The target is an RH3 domain-containing protein, or possibly one domain of it. Its binding site is a largely helical surface with an adjoining loop, mixing hydrophobic and charged side chains.

Target sequence: MVESKKIAKKKTTLAFDEDVYQILKLVSVYLNRDMTEIIEEAVVMWLVQNKEKMPKELQPKIEEIGKRFFPAK

The starting design is a 94-residue helical minibinder: SMEKELLKIKKESKELLKEVESDPEVPLKFKRIARRLYLILEKITLSALAAVAAAGGGGTKAGRRILSKTLFEAIILKLVIIIIYLKAKRKAHQ

The two are predicted to dock like this:
């Protein structure tokens, strides 16, 4: 939850299908979370779940990111 | 192929929706949201396959772009269903 160091954020623009955008917006209201946070969490979860299918040079970075988003107890 | 992967995501998401809807611990409002997420996933998948056919198939540059964009959106939607399910289960244990 609390980060102990500053992490630089990069901005990008994503274009979503209108229905996809609206349902993600609705989900953000129900979960009381920013839409961008939900999208980021979903992307990281997918990367972690598919780490073994990725090029081997990317796997350590995916593991690092996954631990930051889903820390072990 | 990306077409095969997209259809696999749709199938897996439908199975996930069935699991969510059959779980008595999940509040109705979360079941409704999960169903809406799936229906949109289904719609964009079918629309993308039709558009790919119109663009000359999944092997064309235009077809690959349509499939790549739709794959990203479908993956996000499936994972949001998972996020909702986990949140609903955690809330039920409070």
């Amino acid at each position: 939850m609390v980060e102990s160091k500053k992490i630089a954020k990069k901005k990008t623009t994503l274009a979503f299908d209108e229905d996809v955008y609206q349902i993600l917006k609705l989900v953000s209201v129900y979960l009381n979370r920013d839409m961008t946070e939900i999208i980021e969490e979903a992307v990281v979860m997918w990367l972690v779940q598919n780490k073994e299918k990725m090029p081997k040079e990317l796997q350590p970075k995916i593991e690092e990111i996954g631990k930051r988003f889903f820390p072990a107890k | 192929s990306m077409e095969k992967e997209l259809l696999k995501i749709k199938k897996e998401s439908k199975e996930l929706l069935k699991e969510v809807e059959s779980d008595p611990e999940v509040p109705l409002k979360f079941k409704r949201i999960a169903r809406r997420l799936y229906l949109i996933l289904e719609k964009i998948t079918l629309s993308a396959l039709a558009a790919v056919a119109a663009a000359g198939g999944g092997g064309t540059k235009a077809g690959r772009r349509i499939l790549s964009k739709t794959l990203f959106e479908a993956i996000i939607l499936k994972l949001v269903i998972i996020i909702i399910y986990l949140k609903a289960k955690r809330k039920a244990h409070q």

Every structure and change in binding here is computed, not measured. Each candidate mutates the incumbent, the best binder so far.

## Leu37→Val and Ile82→Met

Does Leu37→Val with Ile82→Met at least match the starting design?

Prediction: Yes, it far surpasses it and becomes the incumbent. On helix 2, the smaller Val37 keeps target Ile23 but releases Val27, which binder Ile33 picks up. On helix 3, flexible Met82 settles against target Met45, which isoleucine only grazed. Either mutation could drive the gain.

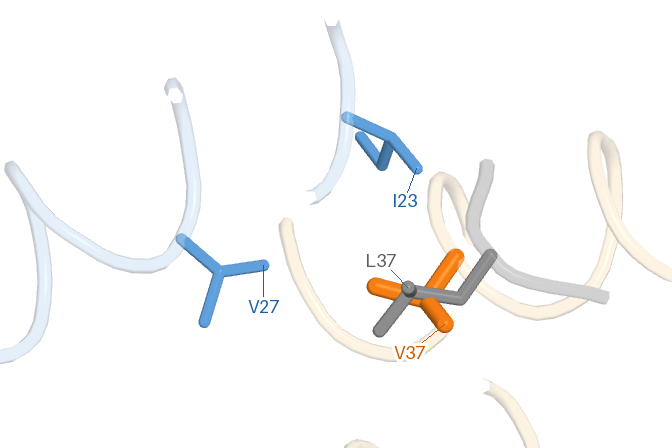
Leu37→Val beside target Ile23 and Val27, with the old side chain gray, the new one orange and target residues blue. Each close-up shows one of several predicted models, with close polar atoms joined by dashes; the description keeps to bonds found in a majority of the models.

## Lys29→Ile and Ile83→Lys

Should we expect Lys29→Ile and Ile83→Lys to improve the binder?

Prediction: No, expect a steep decline. Position 29 still only brushes target Tyr30. Lys83 forms a salt bridge with target Glu41, but loses Ala42 and Met45 and approaches positively charged Arg33, plausibly a poor trade.

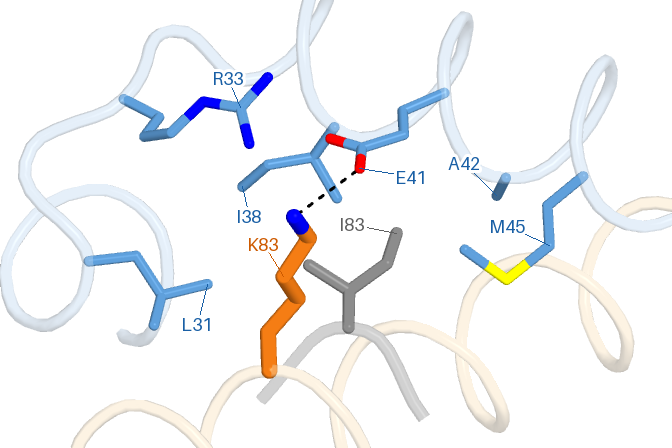
Ile83→Lys among target Arg33, Glu41, Ala42 and Met45.

## Glu73→Val and Lys87→Met

How do Glu73→Val and Lys87→Met alter recognition of the target?

Prediction: Recognition worsens sharply, and the binder cannot be reliably placed. In the incumbent, Glu73 touches target Phe16 and Val20 and hydrogen-bonds to the Asp17 backbone, while Lys87 rests on target Leu31. Valine cannot make that bond, though either mutation may be responsible.

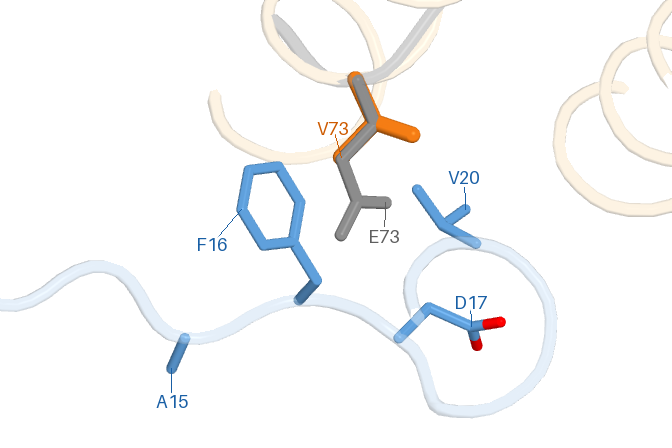
Glu73→Val overlaid on the incumbent's pose, near target Phe16, Asp17 and Val20.

## Lys43→His and Glu73→Asn

What do Lys43→His and Glu73→Asn do to complex formation?

Prediction: It is disfavoured. His43, shorter and mostly neutral, loses the salt bridge to target Asp19. Asn73 keeps target Val20 but gives up Phe16 and the Asp17 backbone bond. Both losses may contribute.

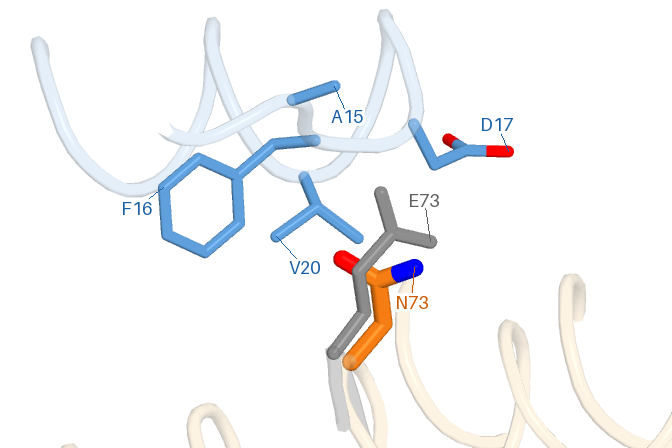
Glu73→Asn beside target Phe16, Asp17 and Val20.

## Phe30→Ala and Leu86→Met

Does Phe30→Ala with Leu86→Met clear the incumbent's bar?

Prediction: Yes, it surpasses it, and both mutations carry forward. Shedding its ring, binder position 30 switches from target Leu31 to Tyr30, which binder Lys29 now also engages. Met86 lies against target Met45, which leucine scarcely reached. The fit may improve at either spot.

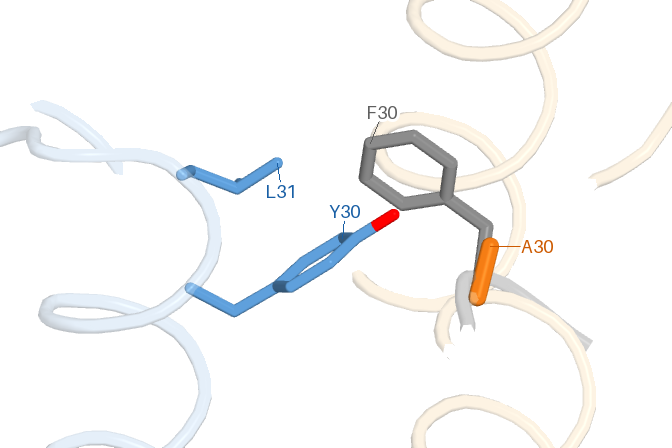
Phe30→Ala beside target Tyr30 and Leu31.

## Val80→Tyr

If we introduce Val80→Tyr, should the binder improve?

Prediction: No, expect a large decline. Val80, on helix 3, touches target Val27 alone; tyrosine adds Leu24, Ile38 and Ile39. Despite those contacts, the ring probably crowds this hydrophobic patch or buries its hydroxyl without a partner.

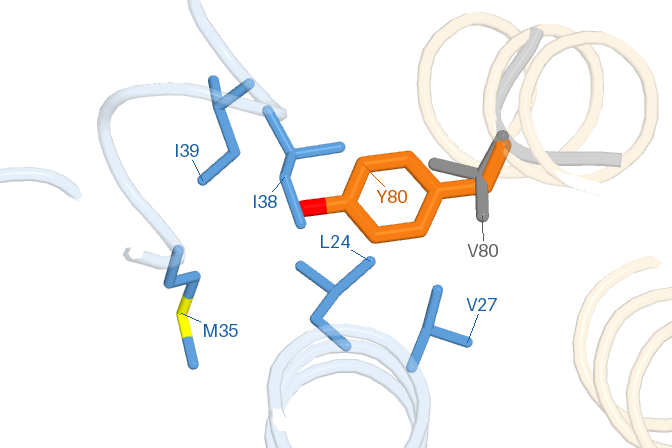
Val80→Tyr among target Leu24, Val27, Ile38 and Ile39.

## Leu79→Gly

How does Leu79→Gly change the way the binder recognises the target?

Prediction: Recognition improves, making this the incumbent. Leucine lay against target Ala42, Met45 and Trp46, whereas glycine only skims the first two. Binder Ile76, however, gains target Phe16, Leu24 and Ile39. Removing bulk may let helix 3 seat better, outweighing glycine's usual cost to a helix.

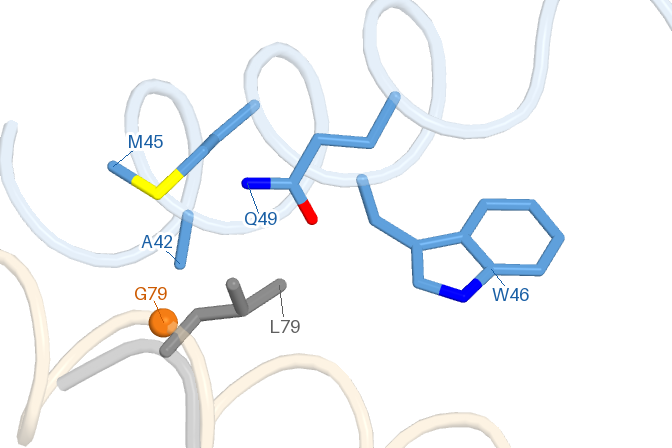
Leu79→Gly facing target Ala42, Met45 and Trp46.

## Lys29→Glu

What does Lys29→Glu mean for complex formation?

Prediction: It is essentially unaffected, so the incumbent stays. Both side chains lean on target Tyr30, suggesting that charge matters little at this helix 2 position.

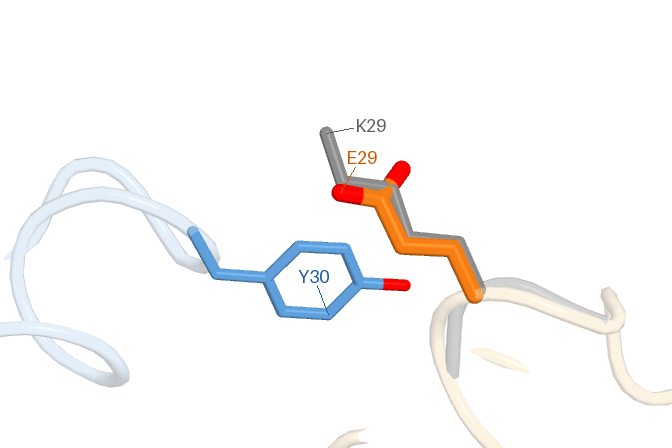
Lys29→Glu beside target Tyr30.

## Lys43→Leu and Leu77→Arg

Is Lys43→Leu with Leu77→Arg at least as good as the incumbent?

Prediction: No, it falls far short, with no dependable model of the complex. Leucine cannot keep the salt bridge to target Asp19, and arginine puts a bulky charge where Leu77 met target Val20. Their effects cannot be separated.

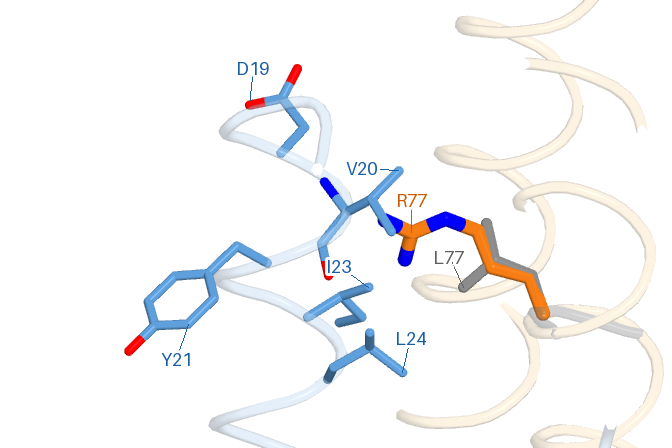
Leu77→Arg overlaid on the incumbent's pose, near target Val20, Ile23 and Leu24.

## Met86→Arg and Lys87→Asp

Would Met86→Arg and Lys87→Asp improve the binder?

Prediction: No, expect no meaningful change. Position 86 goes from grazing target Glu41 and Met45 to grazing Met45 and Phe70. Asp87 retains target Leu31 despite the reversed charge, so this end of helix 3 seems tolerant.

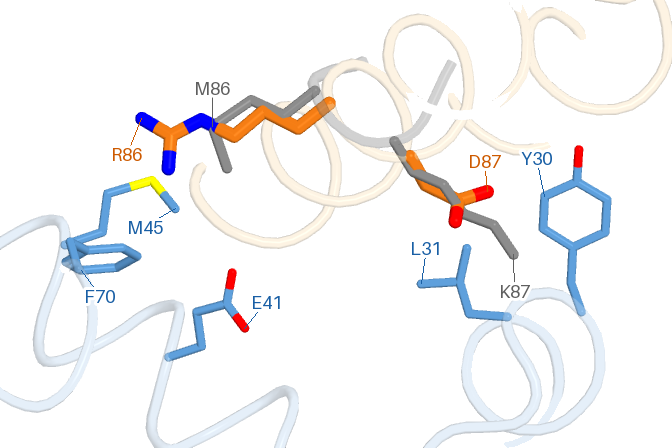
Met86→Arg and Lys87→Asp near target Leu31, Met45 and Phe70.

## Phe72→Tyr and Met86→Trp

How does recognition respond to Phe72→Tyr and Met86→Trp?

Prediction: It worsens greatly. Tyr72 keeps target Leu14 and Phe16 but loses Val43. Trp86 reaches target Phe70, while binder Lys87 leaves target Leu31 and sits near like-charged Arg33. A hydroxyl in a greasy pocket, tryptophan's bulk, or both could be at fault.

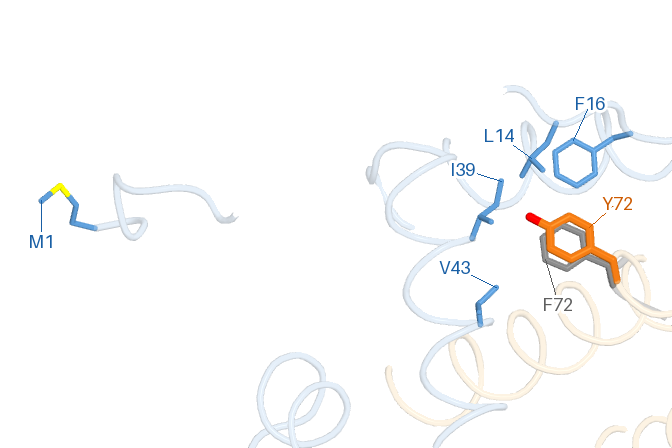
Phe72→Tyr among target Leu14, Phe16 and Val43.

## Leu77→Glu

How does complex formation fare with Leu77→Glu?

Prediction: About the same. Leucine's packing against target Val20 gives way to glancing contact with Val20 and Ile23, and binder Lys87 gains a hydrogen bond to the target's Tyr30 backbone. Leu77 appears dispensable.

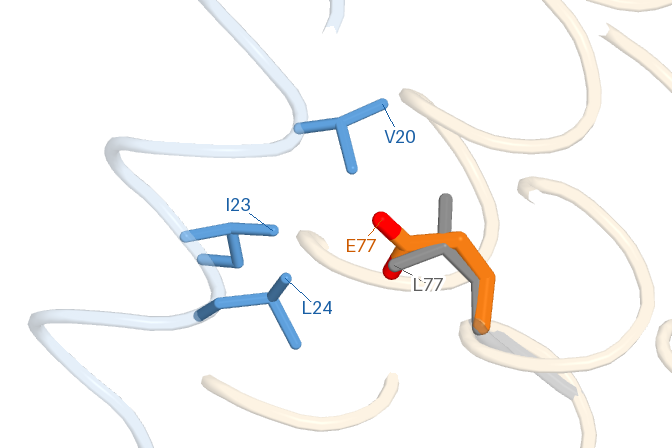
Leu77→Glu near target Val20 and Ile23.

## Lys29→Val

Does Lys29→Val measure up to the incumbent?

Prediction: Yes, it matches it, without replacing it. Valine meets target Tyr30 as lysine and glutamate do, so a little hydrocarbon may be all this contact needs.

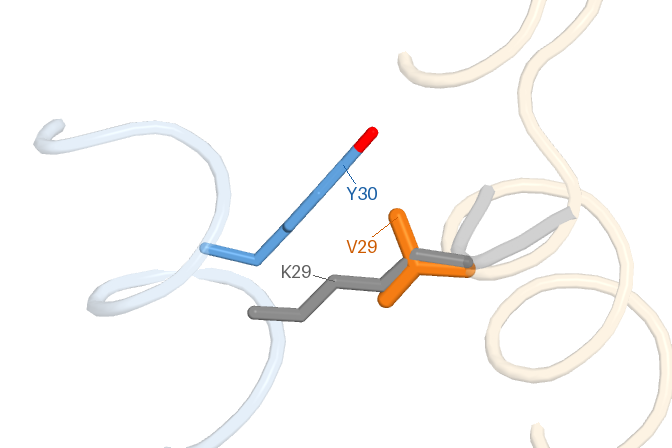
Lys29→Val beside target Tyr30.

## Lys8→Gln and Lys69→Asn

Should Lys8→Gln with Lys69→Asn bring an improvement?

Prediction: No, expect much the same binding. Gln8, on helix 1, removes a positive charge near target Lys53, and Asn69 drops faint contacts with target Ala15, Phe16 and Asp17. Both positions look peripheral.

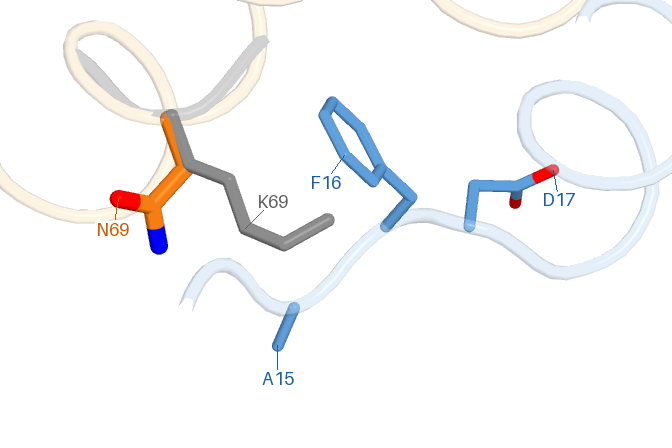
Lys69→Asn near target Ala15, Phe16 and Asp17.

## Glu73→Ile and Ile83→Met

How do Glu73→Ile and Ile83→Met affect recognition?

Prediction: It is effectively unchanged. Ile73 holds target Phe16 and Val20 without the Asp17 backbone bond, while Met83 adds target Leu31 and Ile38 to Glu41 and Ala42. The bond is apparently not essential, though methionine's reach may mask its loss.

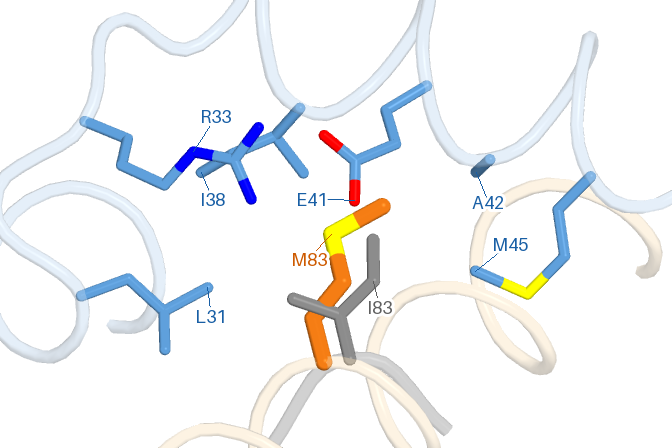
Ile83→Met among target Leu31, Ile38, Glu41 and Ala42.

## Ile33→Leu

What effect does Ile33→Leu have on complex formation?

Prediction: Little or none. Leu33 keeps target Leu26 and Tyr30 and adds Val27, while binder Ala30 loses target Tyr30. These similar side chains seem to make an even trade.

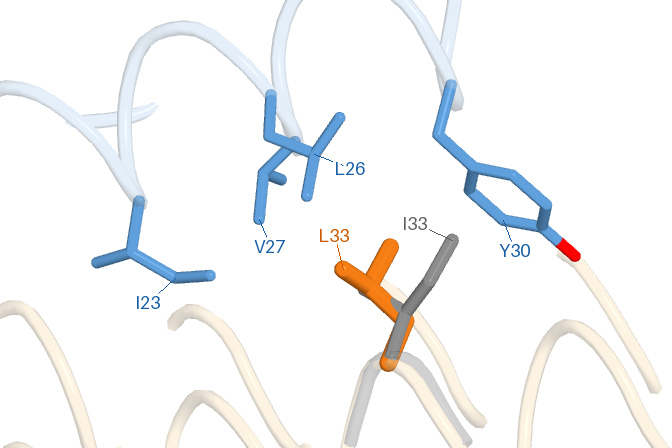
Ile33→Leu beside target Leu26, Val27 and Tyr30.

## Leu77→Trp and Val80→Asp

Can Leu77→Trp with Val80→Asp hold its own against the incumbent?

Prediction: No, it falls far below, and no convincing bound arrangement emerges. The original residues cover target Val20 and Val27, respectively. Burying aspartate's charge is probably costly, and tryptophan may add crowding.

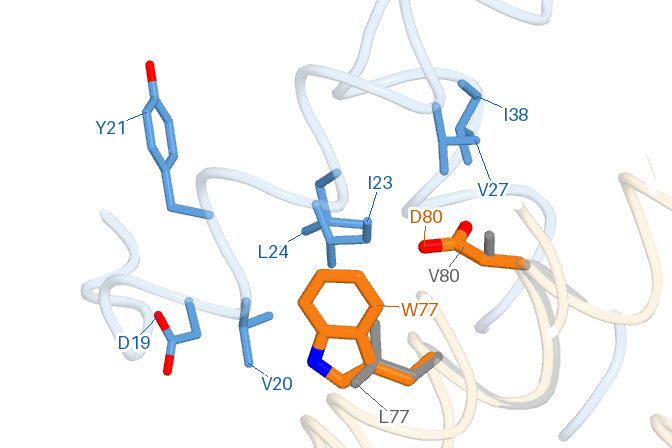
Leu77→Trp and Val80→Asp overlaid on the incumbent's pose, near target Val20, Leu24 and Val27.

## Leu16→Val and Ile44→Leu

If we introduce Leu16→Val and Ile44→Leu, should binding improve?

Prediction: No, expect no real difference. Binder position 16, on helix 1, has no lasting target contact either way. Leu44 keeps target Val20 and adds Asp17, a conservative swap with no evident benefit.

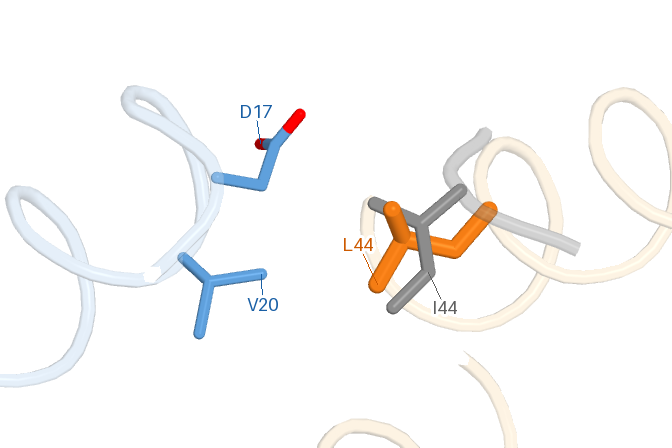
Ile44→Leu beside target Asp17 and Val20.

## What the target wants

The best design overall is the Leu79→Gly candidate, which also carries Phe30→Ala, Leu37→Val, Ile82→Met and Leu86→Met. It is predicted to bind far better than the start, with a confidently modelled interface.

Final sequence: SMEKELLKIKKESKELLKEVESDPEVPLKAKRIARRVYLILEKITLSALAAVAAAGGGGTKAGRRILSKTLFEAIILKGVIMIIYMKAKRKAHQ

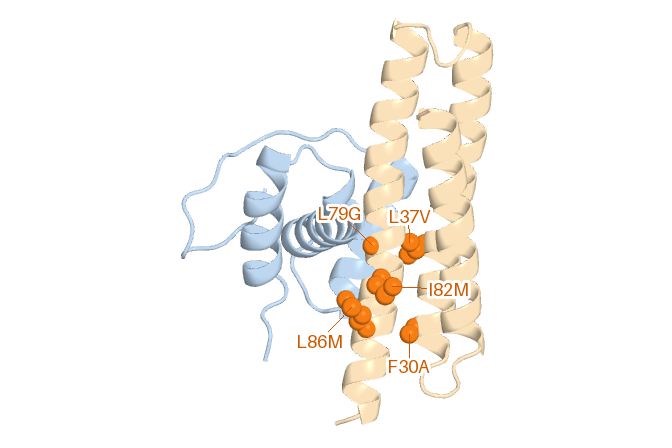
The final complex, with the target pale blue, the binder pale orange and side chains that differ from the start as orange spheres.

The predictions favour a hydrophobic face spanning two binder helices. On helix 2, Ile33, Val37 and Ile40 together cover target Val20, Ile23, Leu26 and Tyr30. On helix 3, Phe72 and Ile76 gather around target Phe16, Val80 meets target Val27, and Met82 meets target Met45. Small residues suit binder position 79, and possibly 30 and 37.

They also favour keeping Lys43 paired with target Asp19, a residue at 73 that reaches target Phe16, and a nonpolar one at 83, though this evidence comes from paired mutations. Binder position 29 is permissive, and 77 accepts glutamate. Avoid tyrosine at 80, and be wary of aspartate there, tyrosine at 72, and very large residues at 77. On this surface, modelled fit appears to matter more than extra contacts.